Engineer: The target is a BMC domain-containing protein from Paenibacillus: MSSKQEALGMIETWGIPALIAAADAATKAADVRVMTYEMVDAGIVTLYLVGDVSSVQAAVDAGRSAAERVGKLLHTHVIARPDSQLRARLLGDSD

The starting binder is an antibody Fv: VH: QITLKESGPTLVKPTQTLTLTCTVSGFSLTSYVVHWIRQPPGKALEWLGVIYPGDYANYNAAFMSRLTITKDNSKNQVVLTMNNMDPVDTATYYCARSNFFSPLFRYWGQGTLVTVSS VL: DIQMTQSPSSLSASVGDRVTITCKASQDINRRLAWYQQKPGKAPKLLIYDASSRFTGVPDRFSGSGYGTDFTFTISSLQPEDIATYFCQQYYDTPRTFGQGTKLEIK

Computed backbone of the complex, before any changes:
């Protein structure tokens, strides 16, 4: 059984094109997977990535660079050991 | 249950414009993406393009000069428009669903054969 | 565009045989490869993703392996219902591209 505790990476952009570019670069740069995304008012979108912490950091760095080339990057963040309540809120109870 | 169904003309003359509609059920076009993929008789599948939530479309460069994908979330419809049809465009046209970032095609429509001939 | 070269183009085997199909990408696609089964007149059915992961409900006799450019799909013990054409698909880069298929027939 592999580790079930994963780091959480976040990349927030203005608009979907920059987010797609971020996700493409991030998943190519390191062994991470997209957990989910959220869209809030006015086209602000956030990508959530999971994997081991070093992979997530590398992925977020690559995704930041790609998003900046395509459009507007707003924020990035990495949480090495996300609280279980935070992870549950992001995934929701459905599915 | 998740379903996709392609509808539109089955015969088109060269130079005419093809319009196909994919009607979806069991999921929201605001949460999932729909792709158009075609299969010429006896040949490999060809990916044509995708439409994302927020109405952003991305196309295979080989087709992008004559291809448009649009959608109407309230009608659960995704529309393919392809200009200047040629006999080589004869194929079965599918719509398929994937997750936003993982273009794995788990759910497909039944497909519709479009023949382009004089 | 990433070219997917699949071999053999057709294959005939007996029930119970081990069947192997290969797929080669024109560039490194990591593990971003899927395998599909397509029966005549039907849309493709997803069997394997990430090169080696079986999709839910897919029988154990279907497996995949590979990384980078060289990928293998195996049916460990061929069954009569496995008559179909099998395709690989890369999803590393746009446009998504497919192998030309292997038509599998039973003797």

What is the site like?

Analyst: The target offers hydrophobic side chains on a helix (Ile16, Leu19, Ile20, Ala23) and strands (Val34, Tyr37, Leu47), plus charges at Asp24, Lys28, Asp31, Arg33 and Asp95. HC and LC mark the binder's heavy and light chains, each numbered sequentially. Every structure and effect on binding here is computed, not measured.

Engineer: What do HC F100Y and F101Y do?

Analyst: Predicted affinity falls. Each change adds a hydroxyl to a CDR-H3 ring, but neither the start nor this variant docks reliably, so contacts cannot explain the result.

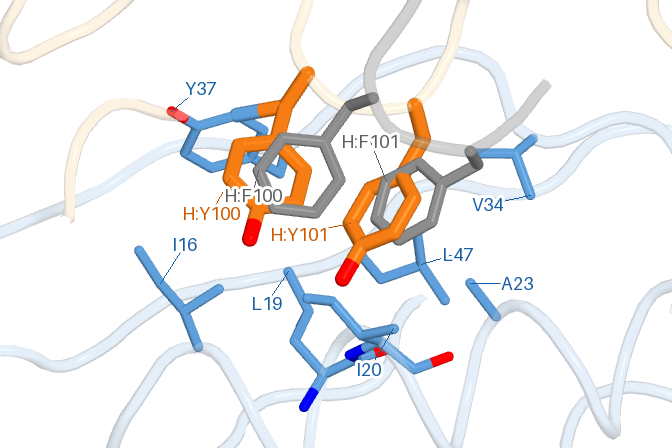
HC F100Y and F101Y near target Leu19, Ile20 and Tyr37, with old side chains gray, new ones orange and target residues blue. These views use one predicted model apiece and draw its polar contacts as dashes; a bond that most other predictions lack is treated as absent in the text.

Engineer: And HC P53S, in CDR-H2?

Analyst: It is expected to enhance affinity and becomes the running best. The binder now has a credible pose, yet HC Ser53 makes no consistent contact, suggesting an indirect effect.

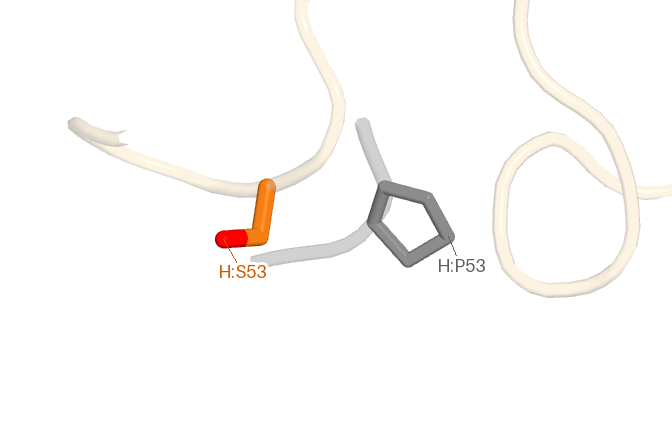
HC P53S in superimposed binders, with no target residue close enough to draw.

Engineer: What about HC Y32N, Y56L, S98F and N99Y?

Analyst: Predicted affinity falls sharply, and the pose becomes uncertain. Previously, HC Tyr56 lay against target Pro17 and Ile20, while the other three bordered target Asp95. Removing two rings and adding two elsewhere may spoil the fit.

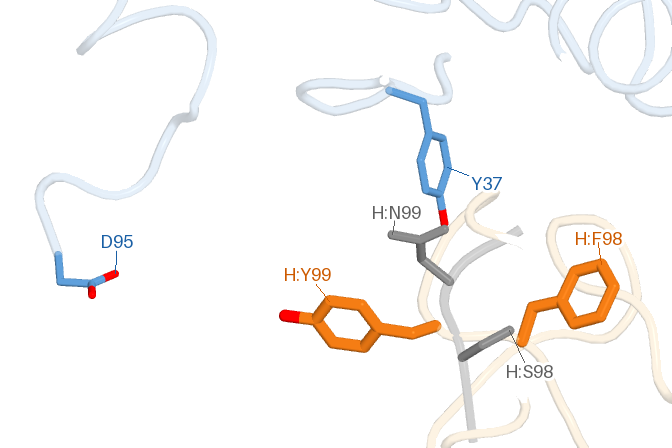
HC N99Y and S98F with target Tyr37 and Asp95.

Engineer: How do LC N30R and R31Y fare in CDR-L1?

Analyst: Predicted affinity rises, and both carry forward. LC Asn30 hydrogen-bonded to the target's Thr27 backbone; arginine bonds to its Lys28 backbone and takes over the salt bridge to its Asp31 from LC Arg31. LC Tyr31 rests against target Asp31 and Arg33 and bonds to the Val32 backbone. The pair thus seems to keep the charge match while covering more surface.

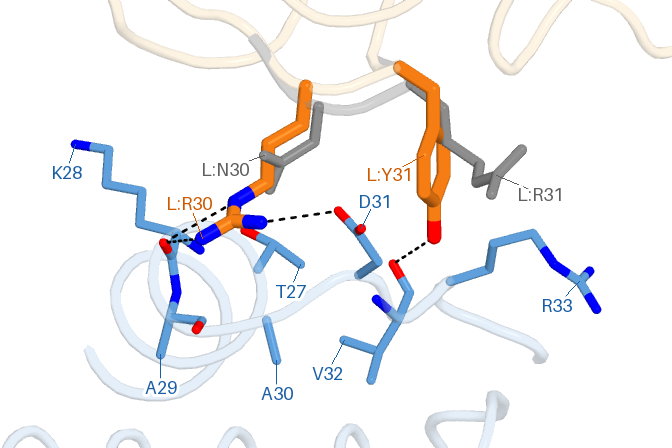
LC N30R and R31Y with target Thr27 through Arg33.

Engineer: What about HC F101M alone?

Analyst: It is expected to reduce affinity greatly. HC Phe101 nestled among target Leu19, Ile20, Ala23, Val34, Tyr37 and Leu47, whereas methionine leaves no dependable pose. A flexible chain may be a poor substitute for a rigid ring here.

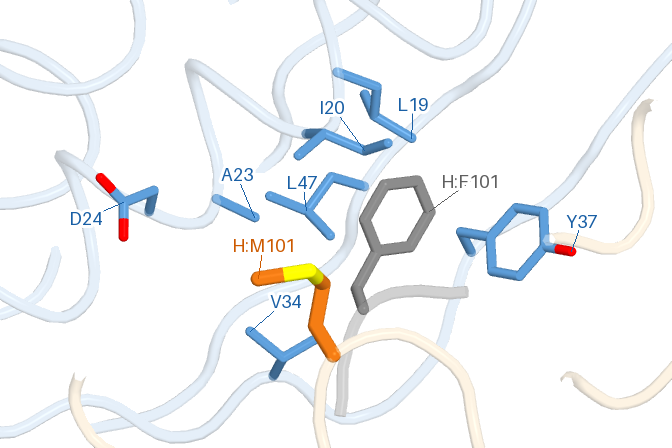
HC F101M with target Leu19, Ile20, Ala23 and Val34.

Engineer: And HC S53P and F101Y with LC Y31F?

Analyst: Predicted affinity rises, making this the running best. The restored HC Pro53 grazes target Ile16 and Tyr37. HC Tyr101 keeps only target Ala23 and Val34 as packing partners, and LC Phe31 keeps its packing but loses the backbone bond. Elsewhere, HC Phe100 loses a bond to target Tyr37, while LC Arg32 gains bonds to the target backbone at Thr27 and Ala30. The benefit may come from the interface resettling.

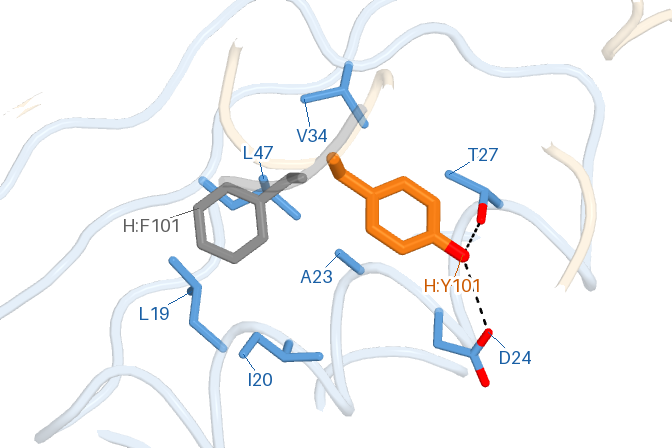
HC F101Y with target Ala23, Asp24 and Val34.

Engineer: What follows from HC Y32W with LC R30E and F55S?

Analyst: Predicted affinity falls steeply, with no reliable docking. Of the replaced residues, only LC Arg30 had steady contacts. Glutamate would turn its attraction to target Asp31 into repulsion, a plausible cause that this trial does not isolate.

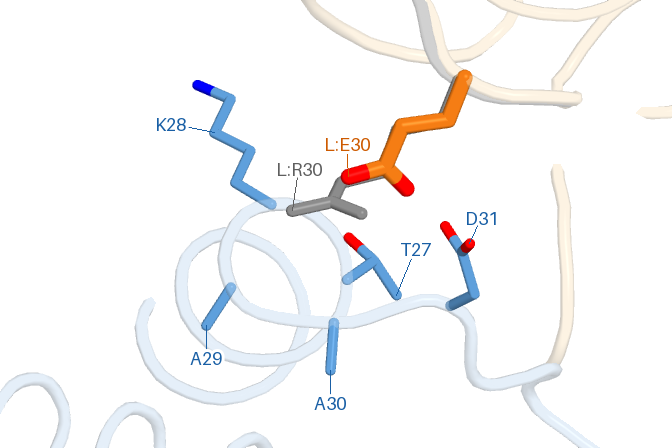
LC R30E, superimposed, with target Lys28 through Asp31.

Engineer: And LC D93W, in CDR-L3?

Analyst: This change is expected to reduce affinity substantially. LC Asp93 formed a salt bridge with target Lys28, despite lying near the target's negative Asp24. Tryptophan leaves the pose unresolved, perhaps through lost charge pairing, added bulk or both.

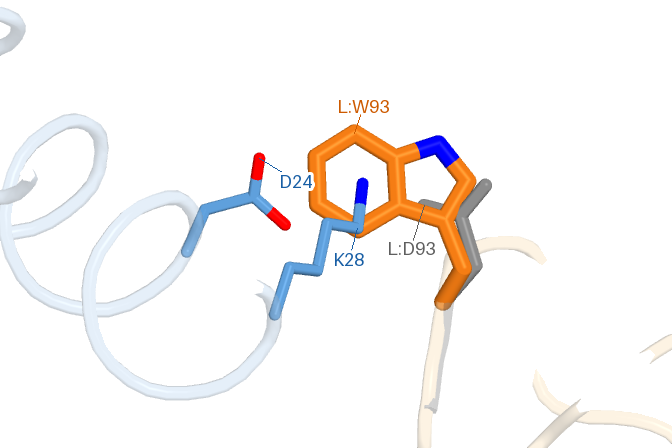
LC D93W with target Asp24 and Lys28.

Engineer: What about HC N58A and Y101F with LC F31R?

Analyst: Predicted affinity falls a long way. HC position 58 stays out of contact, HC Phe101 regains broad hydrophobic packing, and LC Arg31 trades packing for a salt bridge to target Asp31. However, LC Arg30 and Arg32 each lose a bond to the target backbone, which may outweigh those gains.

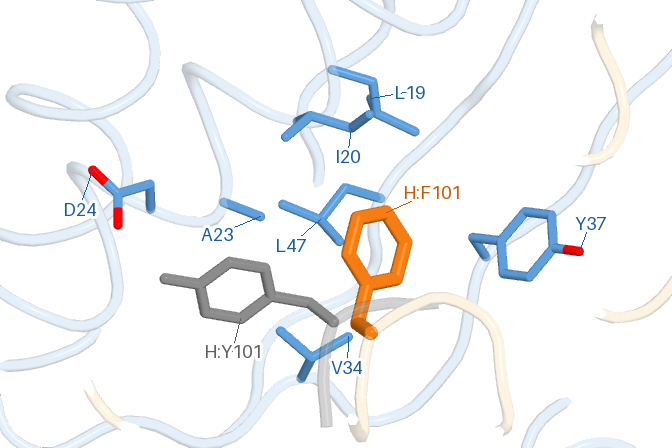
HC Y101F with target Leu19, Ile20, Tyr37 and Leu47.

Engineer: How about HC F100M with LC F31H, Y49H and D50Q?

Analyst: Together they are expected to reduce affinity greatly, and no clear pose emerges. HC Phe100 lay against target Ile16, Leu19 and Tyr37, and LC Phe31 against target Asp31 and Arg33. The other two had little contact, so losing the phenylalanines is the likelier explanation.

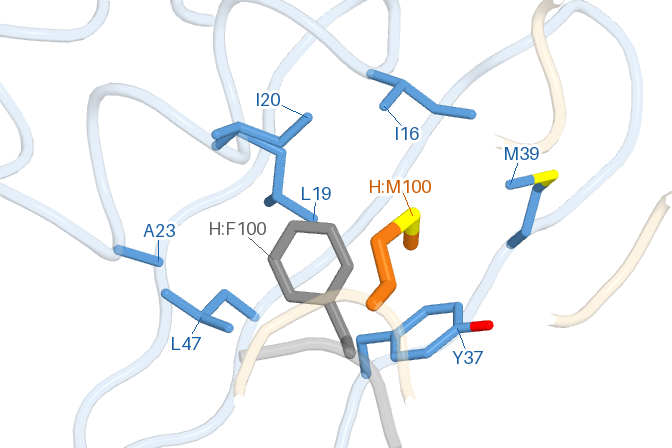
HC F100M with target Ile16, Leu19 and Tyr37.

Engineer: What do HC A57K, N58I, N99E and S102V do?

Analyst: Predicted affinity rises, and all four join the running best. HC Val102 sits against target Val34, which serine only brushed, and HC Ile58 just reaches target Ile20. HC Lys57 has no stable partner, while HC Glu99 replaces packing on target Asp95 with a nearby like charge. Better hydrophobic contact may offset that repulsion.

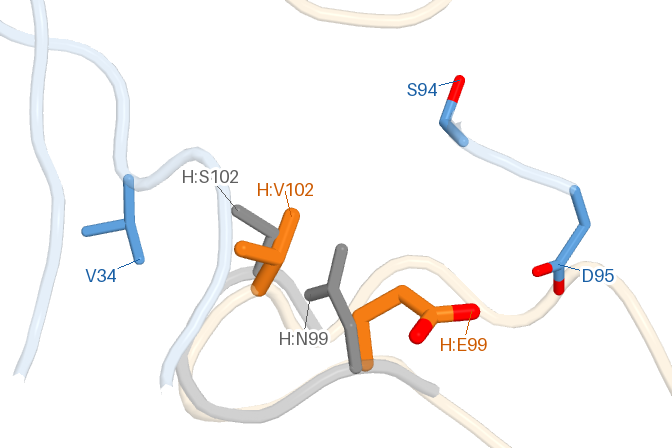
HC N99E and S102V with target Val34 and Asp95.

Engineer: And HC R97H with LC R30M and F31N?

Analyst: Predicted affinity falls heavily, and the binder's placement is uncertain. HC Arg97 had no lasting contact, which points toward the LC changes: methionine cannot reproduce arginine's salt bridge and hydrogen bonds, and asparagine offers less packing surface than phenylalanine.

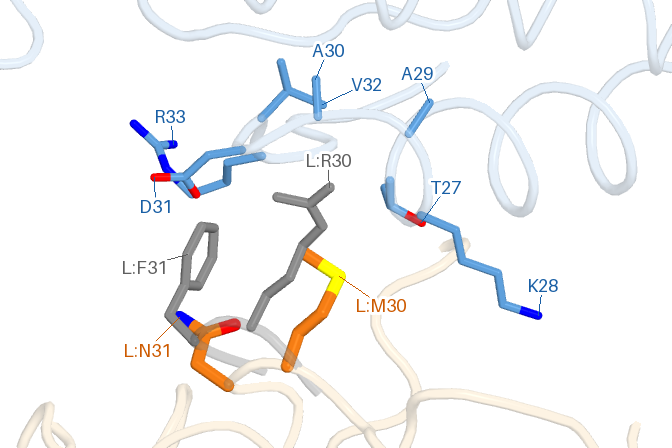
LC R30M and F31N with target Lys28, Asp31 and Arg33.

Engineer: What does HC R106K do?

Analyst: Predicted affinity is about unchanged, so arginine stays. It only skimmed target Asp95, and lysine keeps the charge without a steady contact, suggesting that this touch matters little.

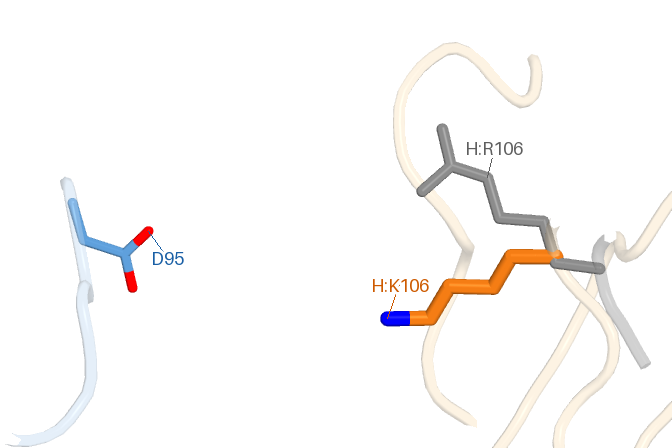
HC R106K with target Asp95.

Engineer: What about HC E99D, Y101L, L104T and R106E, all in CDR-H3?

Analyst: They are expected to reduce affinity. In the running best, HC Tyr101 hydrogen-bonds to target Asp24. Leucine reaches more of the hydrophobic patch but cannot make that bond, and HC Phe100 loses contact with target Ile20 and Leu47. Those losses may be responsible, as the other new residues make no consistent contacts.

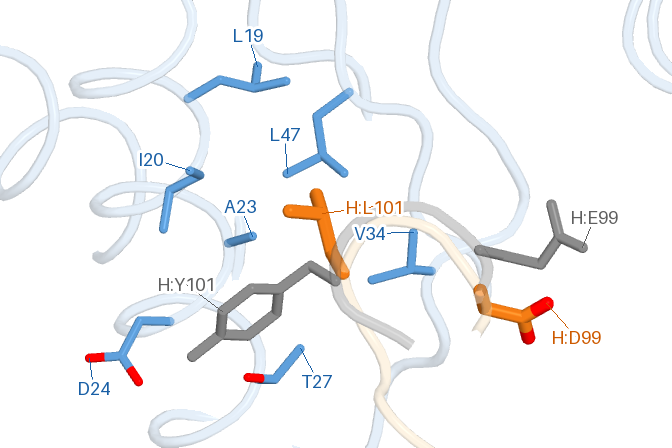
HC Y101L and E99D with target Ile20, Asp24 and Leu47.

Engineer: And HC G54I and V102S with LC F31K?

Analyst: Predicted affinity falls sharply, without a trustworthy pose. The changes remove the valine against target Val34 and the ring against target Asp31 and Arg33, and add bulk beside target Ile16. Any of them could contribute.

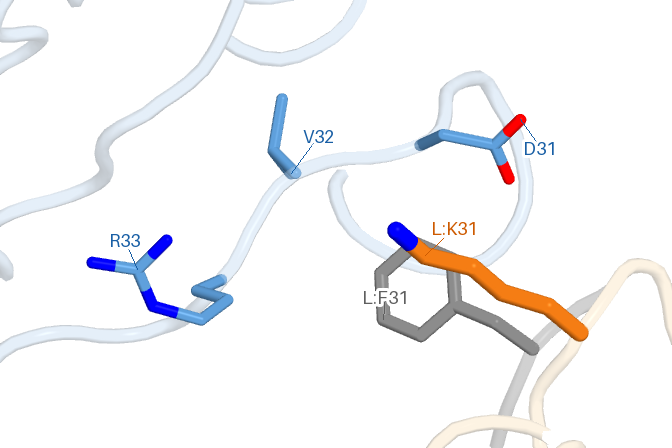
LC F31K with target Asp31, Val32 and Arg33.

Engineer: Which design is best overall?

Analyst: The one carrying HC A57K, N58I, N99E, F101Y and S102V with LC N30R and R31F: VH: QITLKESGPTLVKPTQTLTLTCTVSGFSLTSYVVHWIRQPPGKALEWLGVIYPGDYKIYNAAFMSRLTITKDNSKNQVVLTMNNMDPVDTATYYCARSEFYVPLFRYWGQGTLVTVSS VL: DIQMTQSPSSLSASVGDRVTITCKASQDIRFRLAWYQQKPGKAPKLLIYDASSRFTGVPDRFSGSGYGTDFTFTISSLQPEDIATYFCQQYYDTPRTFGQGTKLEIK

Its predicted affinity is far above the start's, though confidence in the modelled interface is moderate.

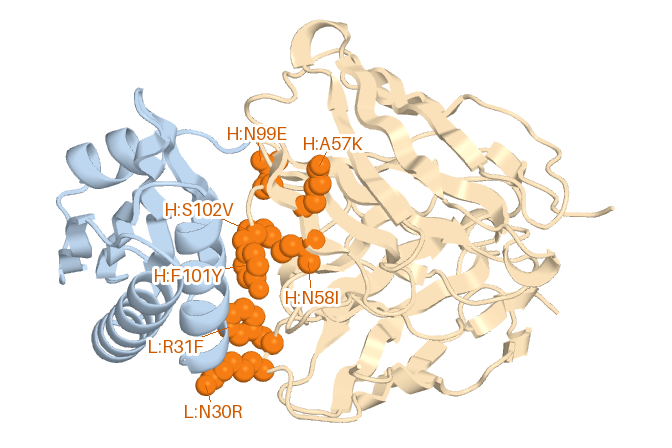
The whole final complex, with the target pale blue, the binder pale orange and side chains differing from the start as orange spheres.

Engineer: What does this target want from a binder?

Analyst: The predictions favor rings over the hydrophobic patch: HC Phe100 and Tyr101, the latter also bonding to target Asp24, supported by HC Tyr52 and Tyr56 around target Ile20. HC Val102 adds a small hydrophobic contact with target Val34.

Along the polar edge, they favor LC Arg30 paired with target Asp31, LC Arg32 bonding to the target backbone, a ring at LC position 31, and LC Asp93 opposite target Lys28.

The clearest things to avoid are methionine at HC 101 and tryptophan at LC 93, each tested alone. Combined changes also argue, less directly, against giving up LC Arg30 or the rings at LC 31 and HC 100.